# Minibinder variants against a rhodanese domain-containing protein

Target sequence: MNHSNDIKAREIKERLTNNELLNLLDVREKIEYHTHNIGGLNIPVGKLKESLEQLQWQYNDEIIVICSAGLRSETAKSILEQNGYQNVRNLTGGLLAIEKLQSI

Starting binder sequence: SLKIRRFLRPNLSDFRSPREMMEYIEDFIREKERELEEEGLDDSIMRGTIEFLREVLEFLREWVRRN

The two are predicted to dock like this:
């Protein structure tokens, strides 16, 4: 697992606050996504490999993968990298890390 | 409430009945509560999801009772 390109919550929060359009992929279950999310496309990690054609992104596009605590999205990053995506960034600590920034 | 209705709209068609949806949500909550206890992690995002889903279950139980 290559962690050198991971994205931290502070960066993603700043870019979202600046209205930057980000290619977000939330790999939690559909009912989790509809309870609370920061936007983007939702494809549960267990369905990701069979759903790659739903991604309208190019292989070199930045793709930010998200889950609750960062673990399922590490799996999603591995799946995407094995299928040719070259700029996949896991949100370190998941949505929890973003929530913790708001409390500070 | 509006948040529950916004949740139900995209999810209702995945289930054959409100009772089937309730069973799925109950199983999801049970599984995730077990994982939170076993891992010992304080996952406030998952805890908030569980709390909301319990509200959805209460809404669905009342709806089923009336219909």
């Amino acid at each position: 697992m290559n962690h050198s390109n991971d994205i931290k919550a502070r960066e993603i929060k700043e870019r979202l606050t600046n209205n930057e359009l980000l290619n977000l992929l939330d790999v939690r279950e559909k009912i989790e996504y509809h309870t609370h999310n920061i936007g983007g496309l939702n494809i549960p990690v267990g369905k990701l490999k069979e759903s790659l054609e739903q991604l309208q992104w190019q292989y070199n596009d930045e793709i930010i993968v998200i889950c609750s605590a960062g673990l399922r999205s590490e799996t999603a990053k591995s799946i995407l990298e094995q299928n040719g995506y070259q700029n996949v960034r896991n949100l370190t600590g998941g949505l929890l890390a973003i929530e913790k920034l708001q409390s500070i | 409430s509006l948040k529950i209705r916004r949740f139900l709209r995209p999810n209702l068609s995945d289930f054959r009945s409100p009772r089937e949806m309730m069973e799925y949500i109950e199983d999801f909550i049970r599984e995730k509560e077990r994982e939170l206890e076993e891992e010992g992690l304080d996952d406030s995002i998952m805890r908030g999801t569980i709390e909301f889903l319990r509200e959805v279950l209460e809404f669905l139980r009342e709806w089923v009772r009336r219909n």

All structures and binding effects described here were predicted by computation, and none was measured.

## Contacts along the helices and loop

The first candidate, Phe7→Tyr + Thr49→Ile, ranked far lower than the starting design, which served as the initial reference. Binder Phe7 had rested against target Ile31 and His34, and binder Thr49 against target Glu32 and Thr35. With a hydroxyl added at one site and removed at the other, the binder could not be placed reliably; either substitution could have been responsible.

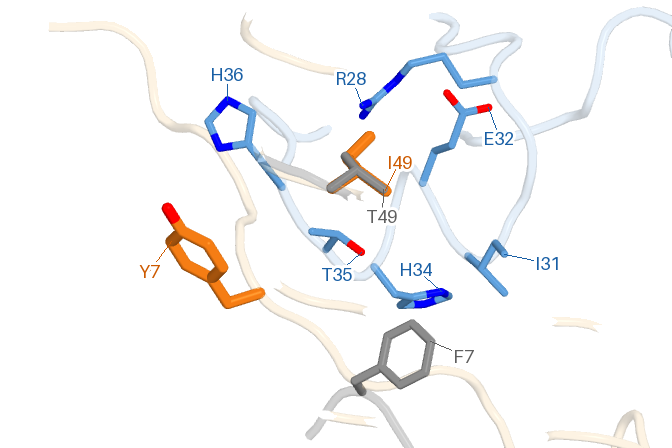
Phe7→Tyr + Thr49→Ile overlaid on the reference pose near target Ile31, Glu32, His34 and Thr35, with old side chains gray, new ones orange and target residues blue. Only one of the repeated predictions is pictured each time, with dashes for its possible hydrogen bonds; the description keeps to bonds found in a majority of the models.

Phe28→Leu + Ile45→Val also scored far below the reference. Binder Phe28 had covered target Ile31 and Glu32, while binder Ile45 met target Leu95, Leu96 and Glu99. No dependable complex emerged. Both replacements were hydrophobic but smaller, suggesting that at least one site needed the bulk.

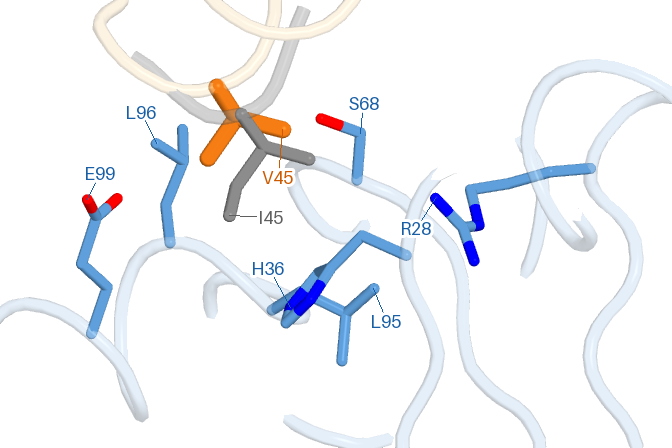
Ile45→Val overlaid on the reference pose, near target Leu95, Leu96 and Glu99.

Tyr24→Arg was predicted to bind far worse. The tyrosine ring on helix 2 had lain against target Ile31, whereas the arginine variant had no convincing placement. A flexible, charged side chain was probably a poor cover for this nonpolar spot.

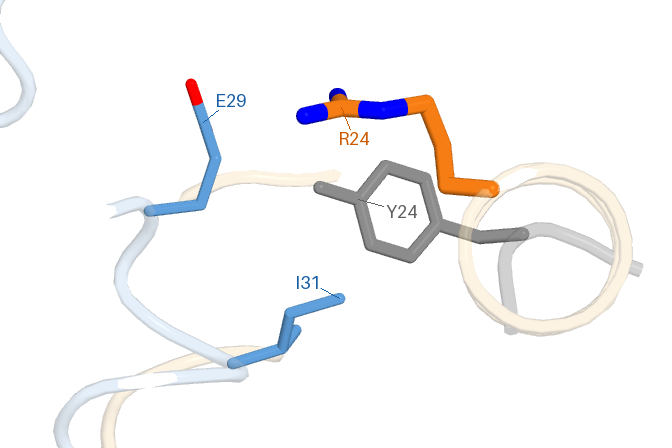
Tyr24→Arg beside target Glu29 and Ile31.

Phe52→Met ranked about level with the reference and was not kept. Methionine on helix 3 preserved the contact with target Thr35, so the ring appeared dispensable. That threonine also gained packing from binder Phe7 and Leu53 and a hydrogen bond from binder Thr49, without a net benefit.

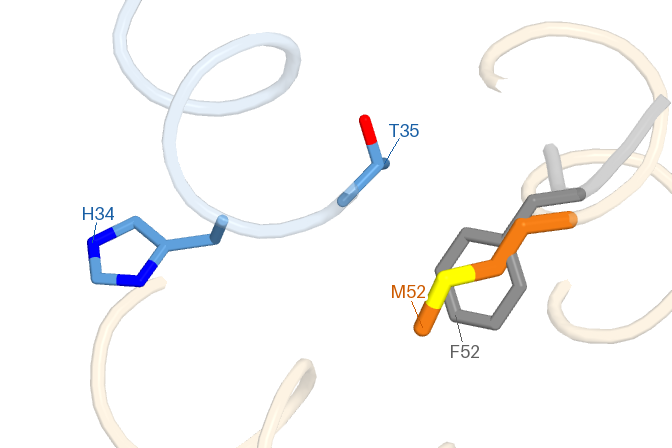
Phe52→Met beside target His34 and Thr35.

Asp43→Arg was far inferior by the score. This loop aspartate had hydrogen-bonded to target Ser68 and touched target Leu96; with arginine, the binding arrangement became uncertain. The greater length, the reversed charge or both may have been unsuitable there.

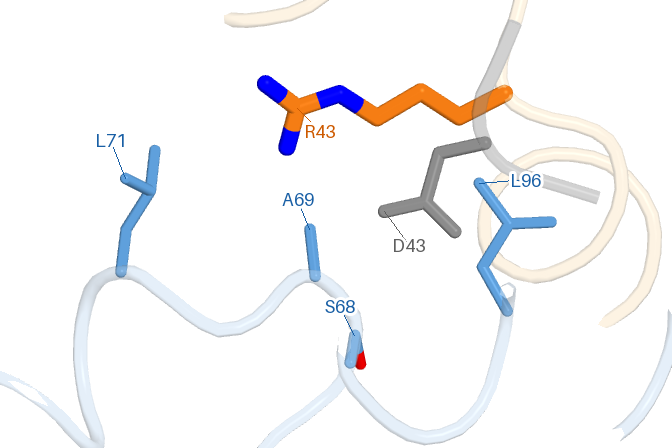
Asp43→Arg near target Ser68, Ala69, Leu71 and Leu96.

Asp42→Gly + Ser44→Lys left the ranking essentially unchanged, and the reference stood. Binder position 42 only grazed target Leu96 in either form. Binder Lys44 replaced the serine's hydrogen bond to target Glu99 with a salt bridge, perhaps an even trade because water competes for exposed charges.

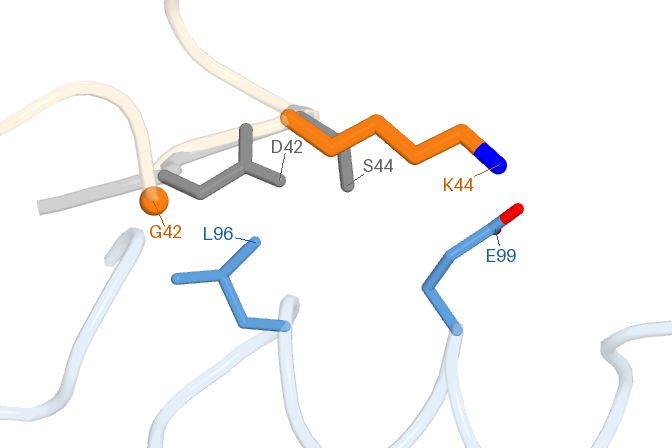
Asp42→Gly + Ser44→Lys near target Leu96 and Glu99.

## Helix 1 and the neighboring helical faces

Lys3→Arg ranked higher and became the reference. The lysine had scarcely reached target Thr35, but arginine formed a hydrogen bond to its backbone. The longer reach and multiple hydrogen-bond donors of arginine plausibly made that backbone easier to engage.

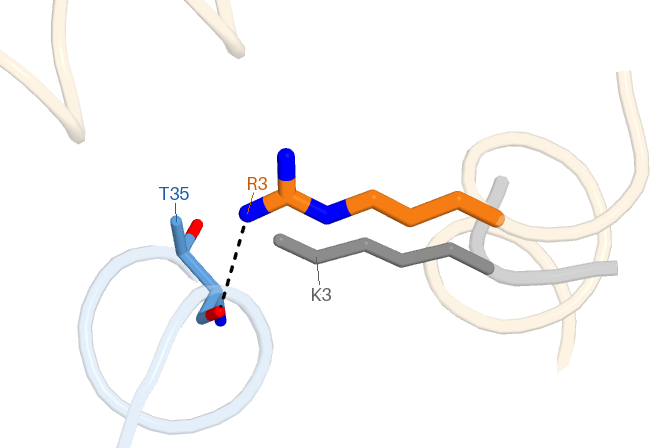
Lys3→Arg beside target Thr35.

Tyr24→His + Phe52→Arg scored far below the new reference. In that reference, binder Tyr24 hydrogen-bonded to target Glu29 as well as covering Ile31, and binder Phe52 leaned on target Thr35. The candidate gave no trustworthy pose. Loss of the tyrosine would fit the earlier result at position 24, though arginine at 52 could also have contributed.

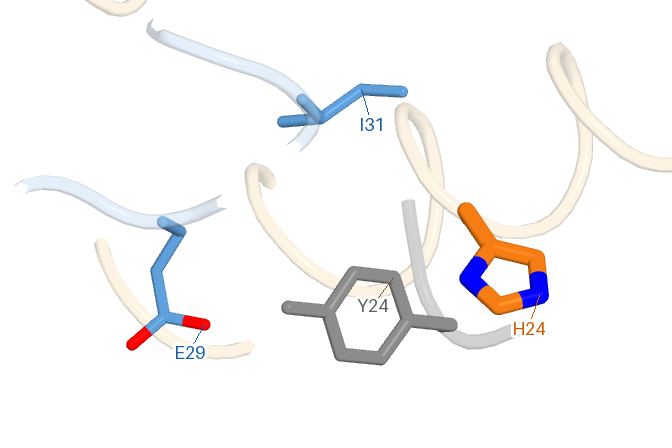
Tyr24→His beside target Glu29 and Ile31.

With Ile45→Glu, predicted binding was far worse. The isoleucine had nestled against target Leu95, Leu96 and Glu99, and its replacement left the binder without a well-defined position. Glutamate would bring a negative charge up against nonpolar leucines and another acid, a likely mismatch on both counts.

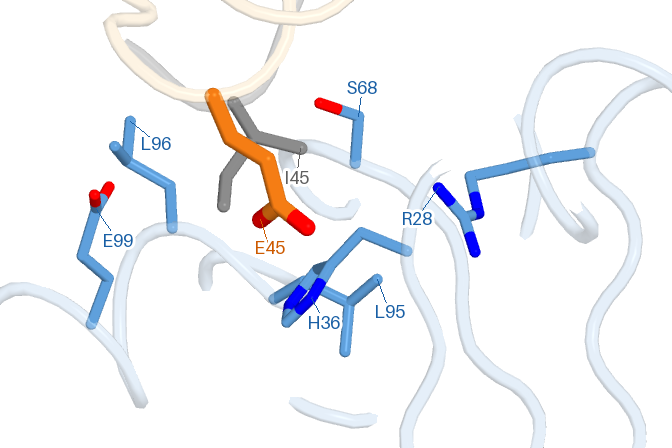
Ile45→Glu overlaid on the reference pose, near target Leu95, Leu96 and Glu99.

Ser13→Gly made no appreciable difference to the ranking and was not adopted. Neither residue held a lasting contact with the target, and helix 1 apparently tolerated the more flexible glycine.

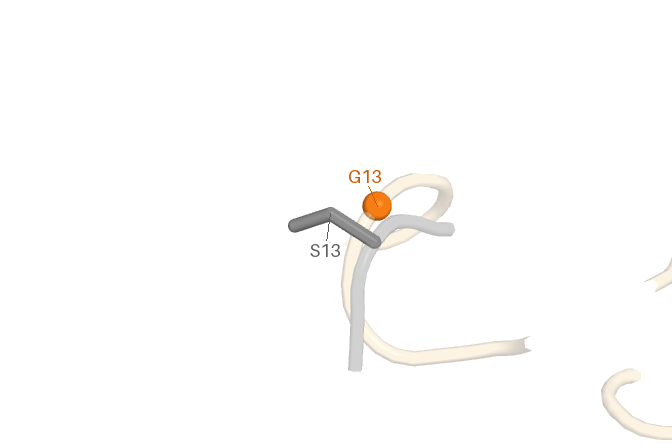
Ser13→Gly, with no target residue close enough to draw.

Tyr24→Gln + Ile25→Asn ranked far lower. The binder lost the ring and hydroxyl that had engaged target Ile31 and Glu29, and no reliable complex was obtained. Binder Ile25 had no consistent target contact, but a polar asparagine might have unsettled the binder's own fold. The two effects could not be separated.

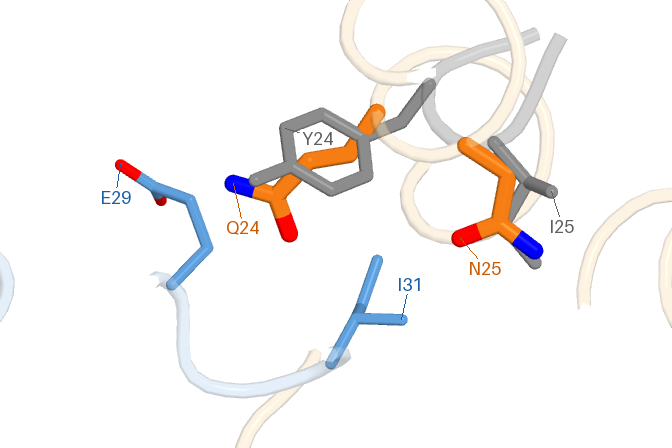
Tyr24→Gln + Ile25→Asn near target Glu29 and Ile31.

Asn11→Val + Leu12→Ile was superior by the score, and both substitutions joined Arg3 in the reference. Binder Asn11 had rested on target Lys30; valine met target His34 instead, while binder Asp14 added packing to its salt bridge with Lys30. Position 12 made no persistent target contact in either form. A compact nonpolar group against the histidine ring may have helped, but neither substitution was tested alone.

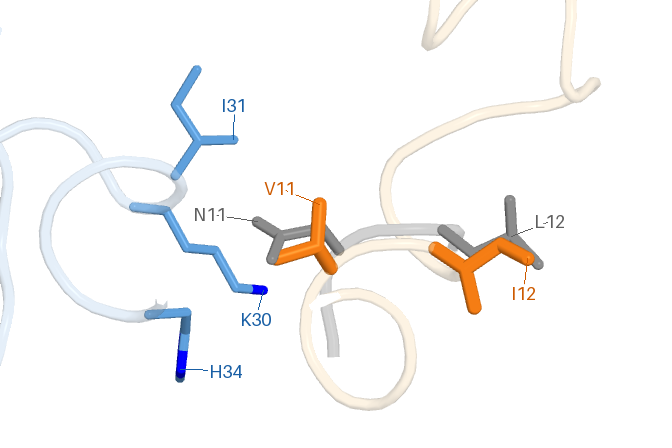
Asn11→Val + Leu12→Ile near target Lys30, Ile31 and His34.

Pro10→Ala + Ser44→Pro scored below this reference. Binder Ala10 still touched target His34 but lacked the backbone hydrogen bond to target Lys30. Binder Pro44 traded the hydrogen bond to target Glu99 for contact with Leu96. The lost polar interactions may have outweighed the new packing, which included binder Val11 against target Lys30.

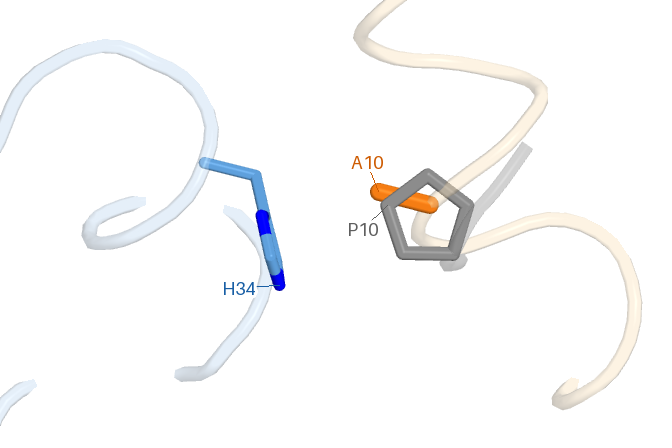
Pro10→Ala beside target His34.

## Helix 2 and the surface around target Ile31

Phe28→Leu + Leu53→Phe was predicted to bind far worse. The binder sat differently: Phe28 had spanned target Glu29, Ile31 and Glu32, whereas Leu28 met target Thr35. Binder Phe53 kept the leucine's contact with target Ile31 and also reached Thr35. A ring added on helix 3 apparently could not stand in for the one removed from helix 2.

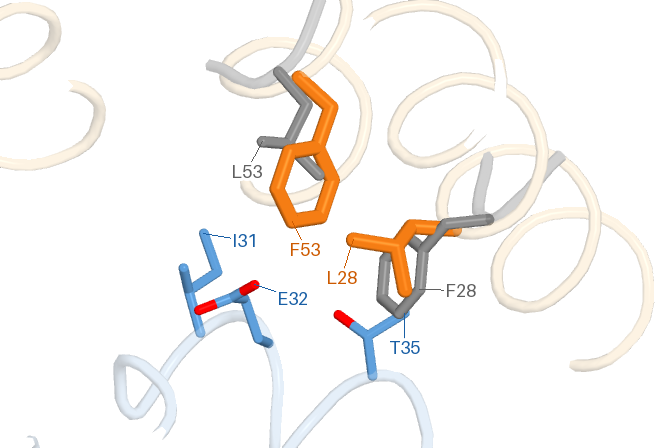
Phe28→Leu + Leu53→Phe near target Ile31, Glu32 and Thr35, with the reference binder overlaid on the new pose.

Pro10→Gln + Phe52→Ser scored on a par with the reference and was not carried forward. Binder Gln10 retained the backbone hydrogen bond to target Lys30 and the contact with His34, so proline itself seemed unnecessary. Binder Ser52 still touched target Thr35. Around that threonine, binder Phe7 gained contact, Thr49 switched from packing to hydrogen bonding and Arg3 lost its hydrogen bond, changes that may have offset one another.

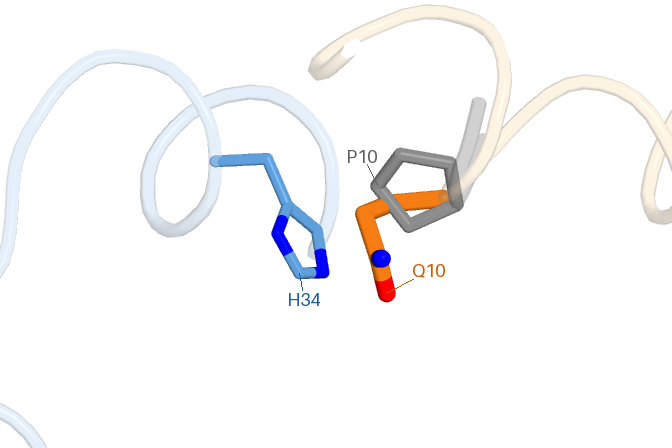
Pro10→Gln beside target His34.

Phe28→His + Asp43→Asn ranked far lower. Histidine met target Glu29, Ile31 and Glu32 just as phenylalanine had. Binder position 43, by now only skimming the target, settled against target Leu96, while binder Ile45 lost a contact with target Ser68. These modest shifts did not explain so large a drop, although the smaller, more polar ring may have covered Ile31 less well.

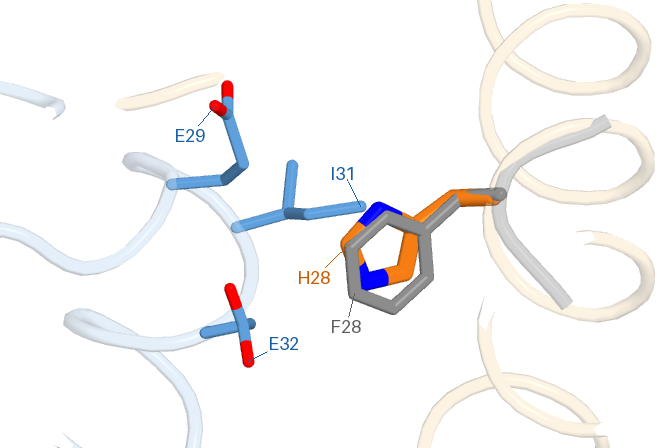
Phe28→His beside target Glu29, Ile31 and Glu32.

Ile25→Leu was predicted to bind about as well as the reference, which was retained. Leucine turned a marginal contact with target Ile31 into fuller packing, and target Lys30 packed against binder Val11 instead of Asp14. Extra coverage of Ile31 brought no evident advantage.

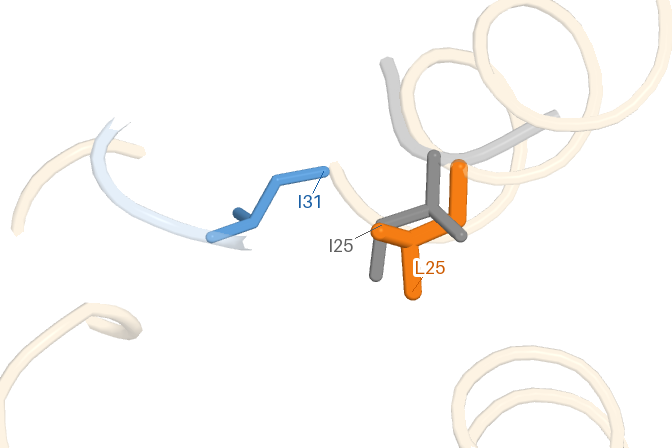
Ile25→Leu beside target Ile31.

Phe28→Asn was far inferior by the score. Asparagine still reached target Ile31 but no longer Glu29 or Glu32. Binder Lys32 came against target Glu32 as binder Thr49 left it, and binder Ile45 lost target Ser68. This lone substitution suggested that the broad nonpolar ring also supported neighboring contacts, consistent with the leucine and histidine candidates.

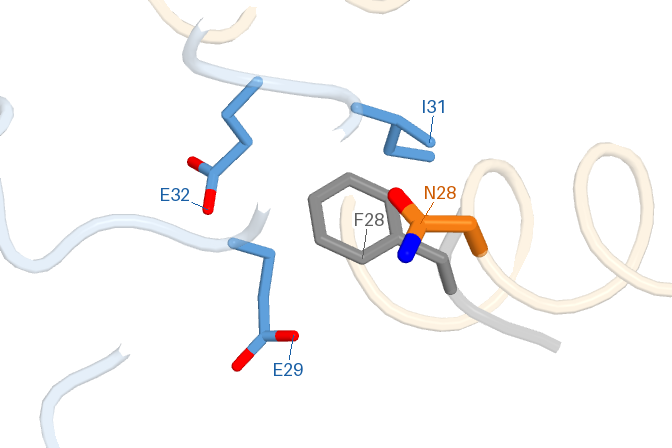
Phe28→Asn beside target Glu29, Ile31 and Glu32.

Glu20→Asp ranked about the same and was not kept. The substitution shortened an acidic side chain that had no sustained target contact before or after. Binder Ile45 again lost its contact with target Ser68, suggesting that this contact alone mattered little.

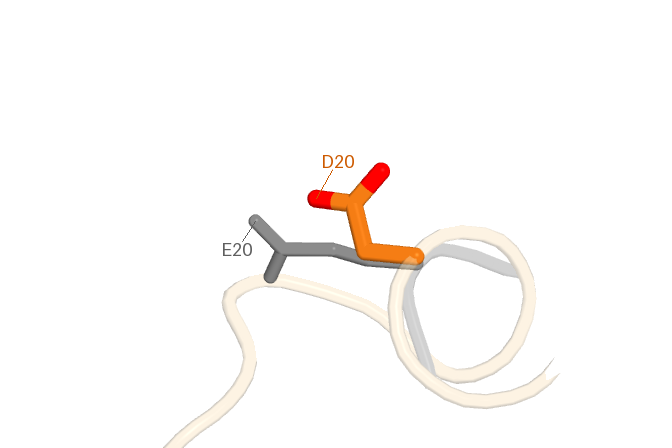
Glu20→Asp, with no target residue close enough to draw.

## The interface as a whole

The best design carried Lys3→Arg + Asn11→Val + Leu12→Ile. It ranked far higher than the start, and its interface was predicted with confidence.

Final binder sequence: SLRIRRFLRPVISDFRSPREMMEYIEDFIREKERELEEEGLDDSIMRGTIEFLREVLEFLREWVRRN

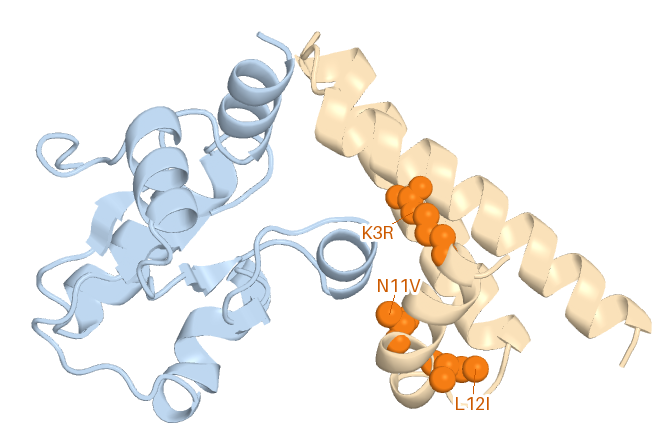
The final complex, with the target pale blue, the binder pale orange and side chains that differ from the start as orange spheres.

The predictions favored aromatic cover over target Ile31 and its neighbors: tyrosine at binder position 24, also hydrogen-bonding to target Glu29, and phenylalanine at 28. They favored a bulky nonpolar residue, isoleucine, at binder position 45 against target Leu95 and Leu96. Binder Phe7, Thr49 and Leu53 added to the packing, though their individual roles were not isolated.

Around these contacts, the preferred binder had Arg3 reaching the backbone of target Thr35, Val11 (introduced with Ile12) against target His34, Asp14 and the backbone of residue 10 engaging target Lys30, and a polar residue at 44 pairing with target Glu99. Binder positions 13, 20, 42 and 52 accepted at least some changes without gain.

The predictions argued against arginine at binder position 24 or 43, an acid at 45, and smaller or more polar side chains at 28. Every candidate that gave up binder Tyr24, Phe28, Asp43 or Ile45 ranked far lower.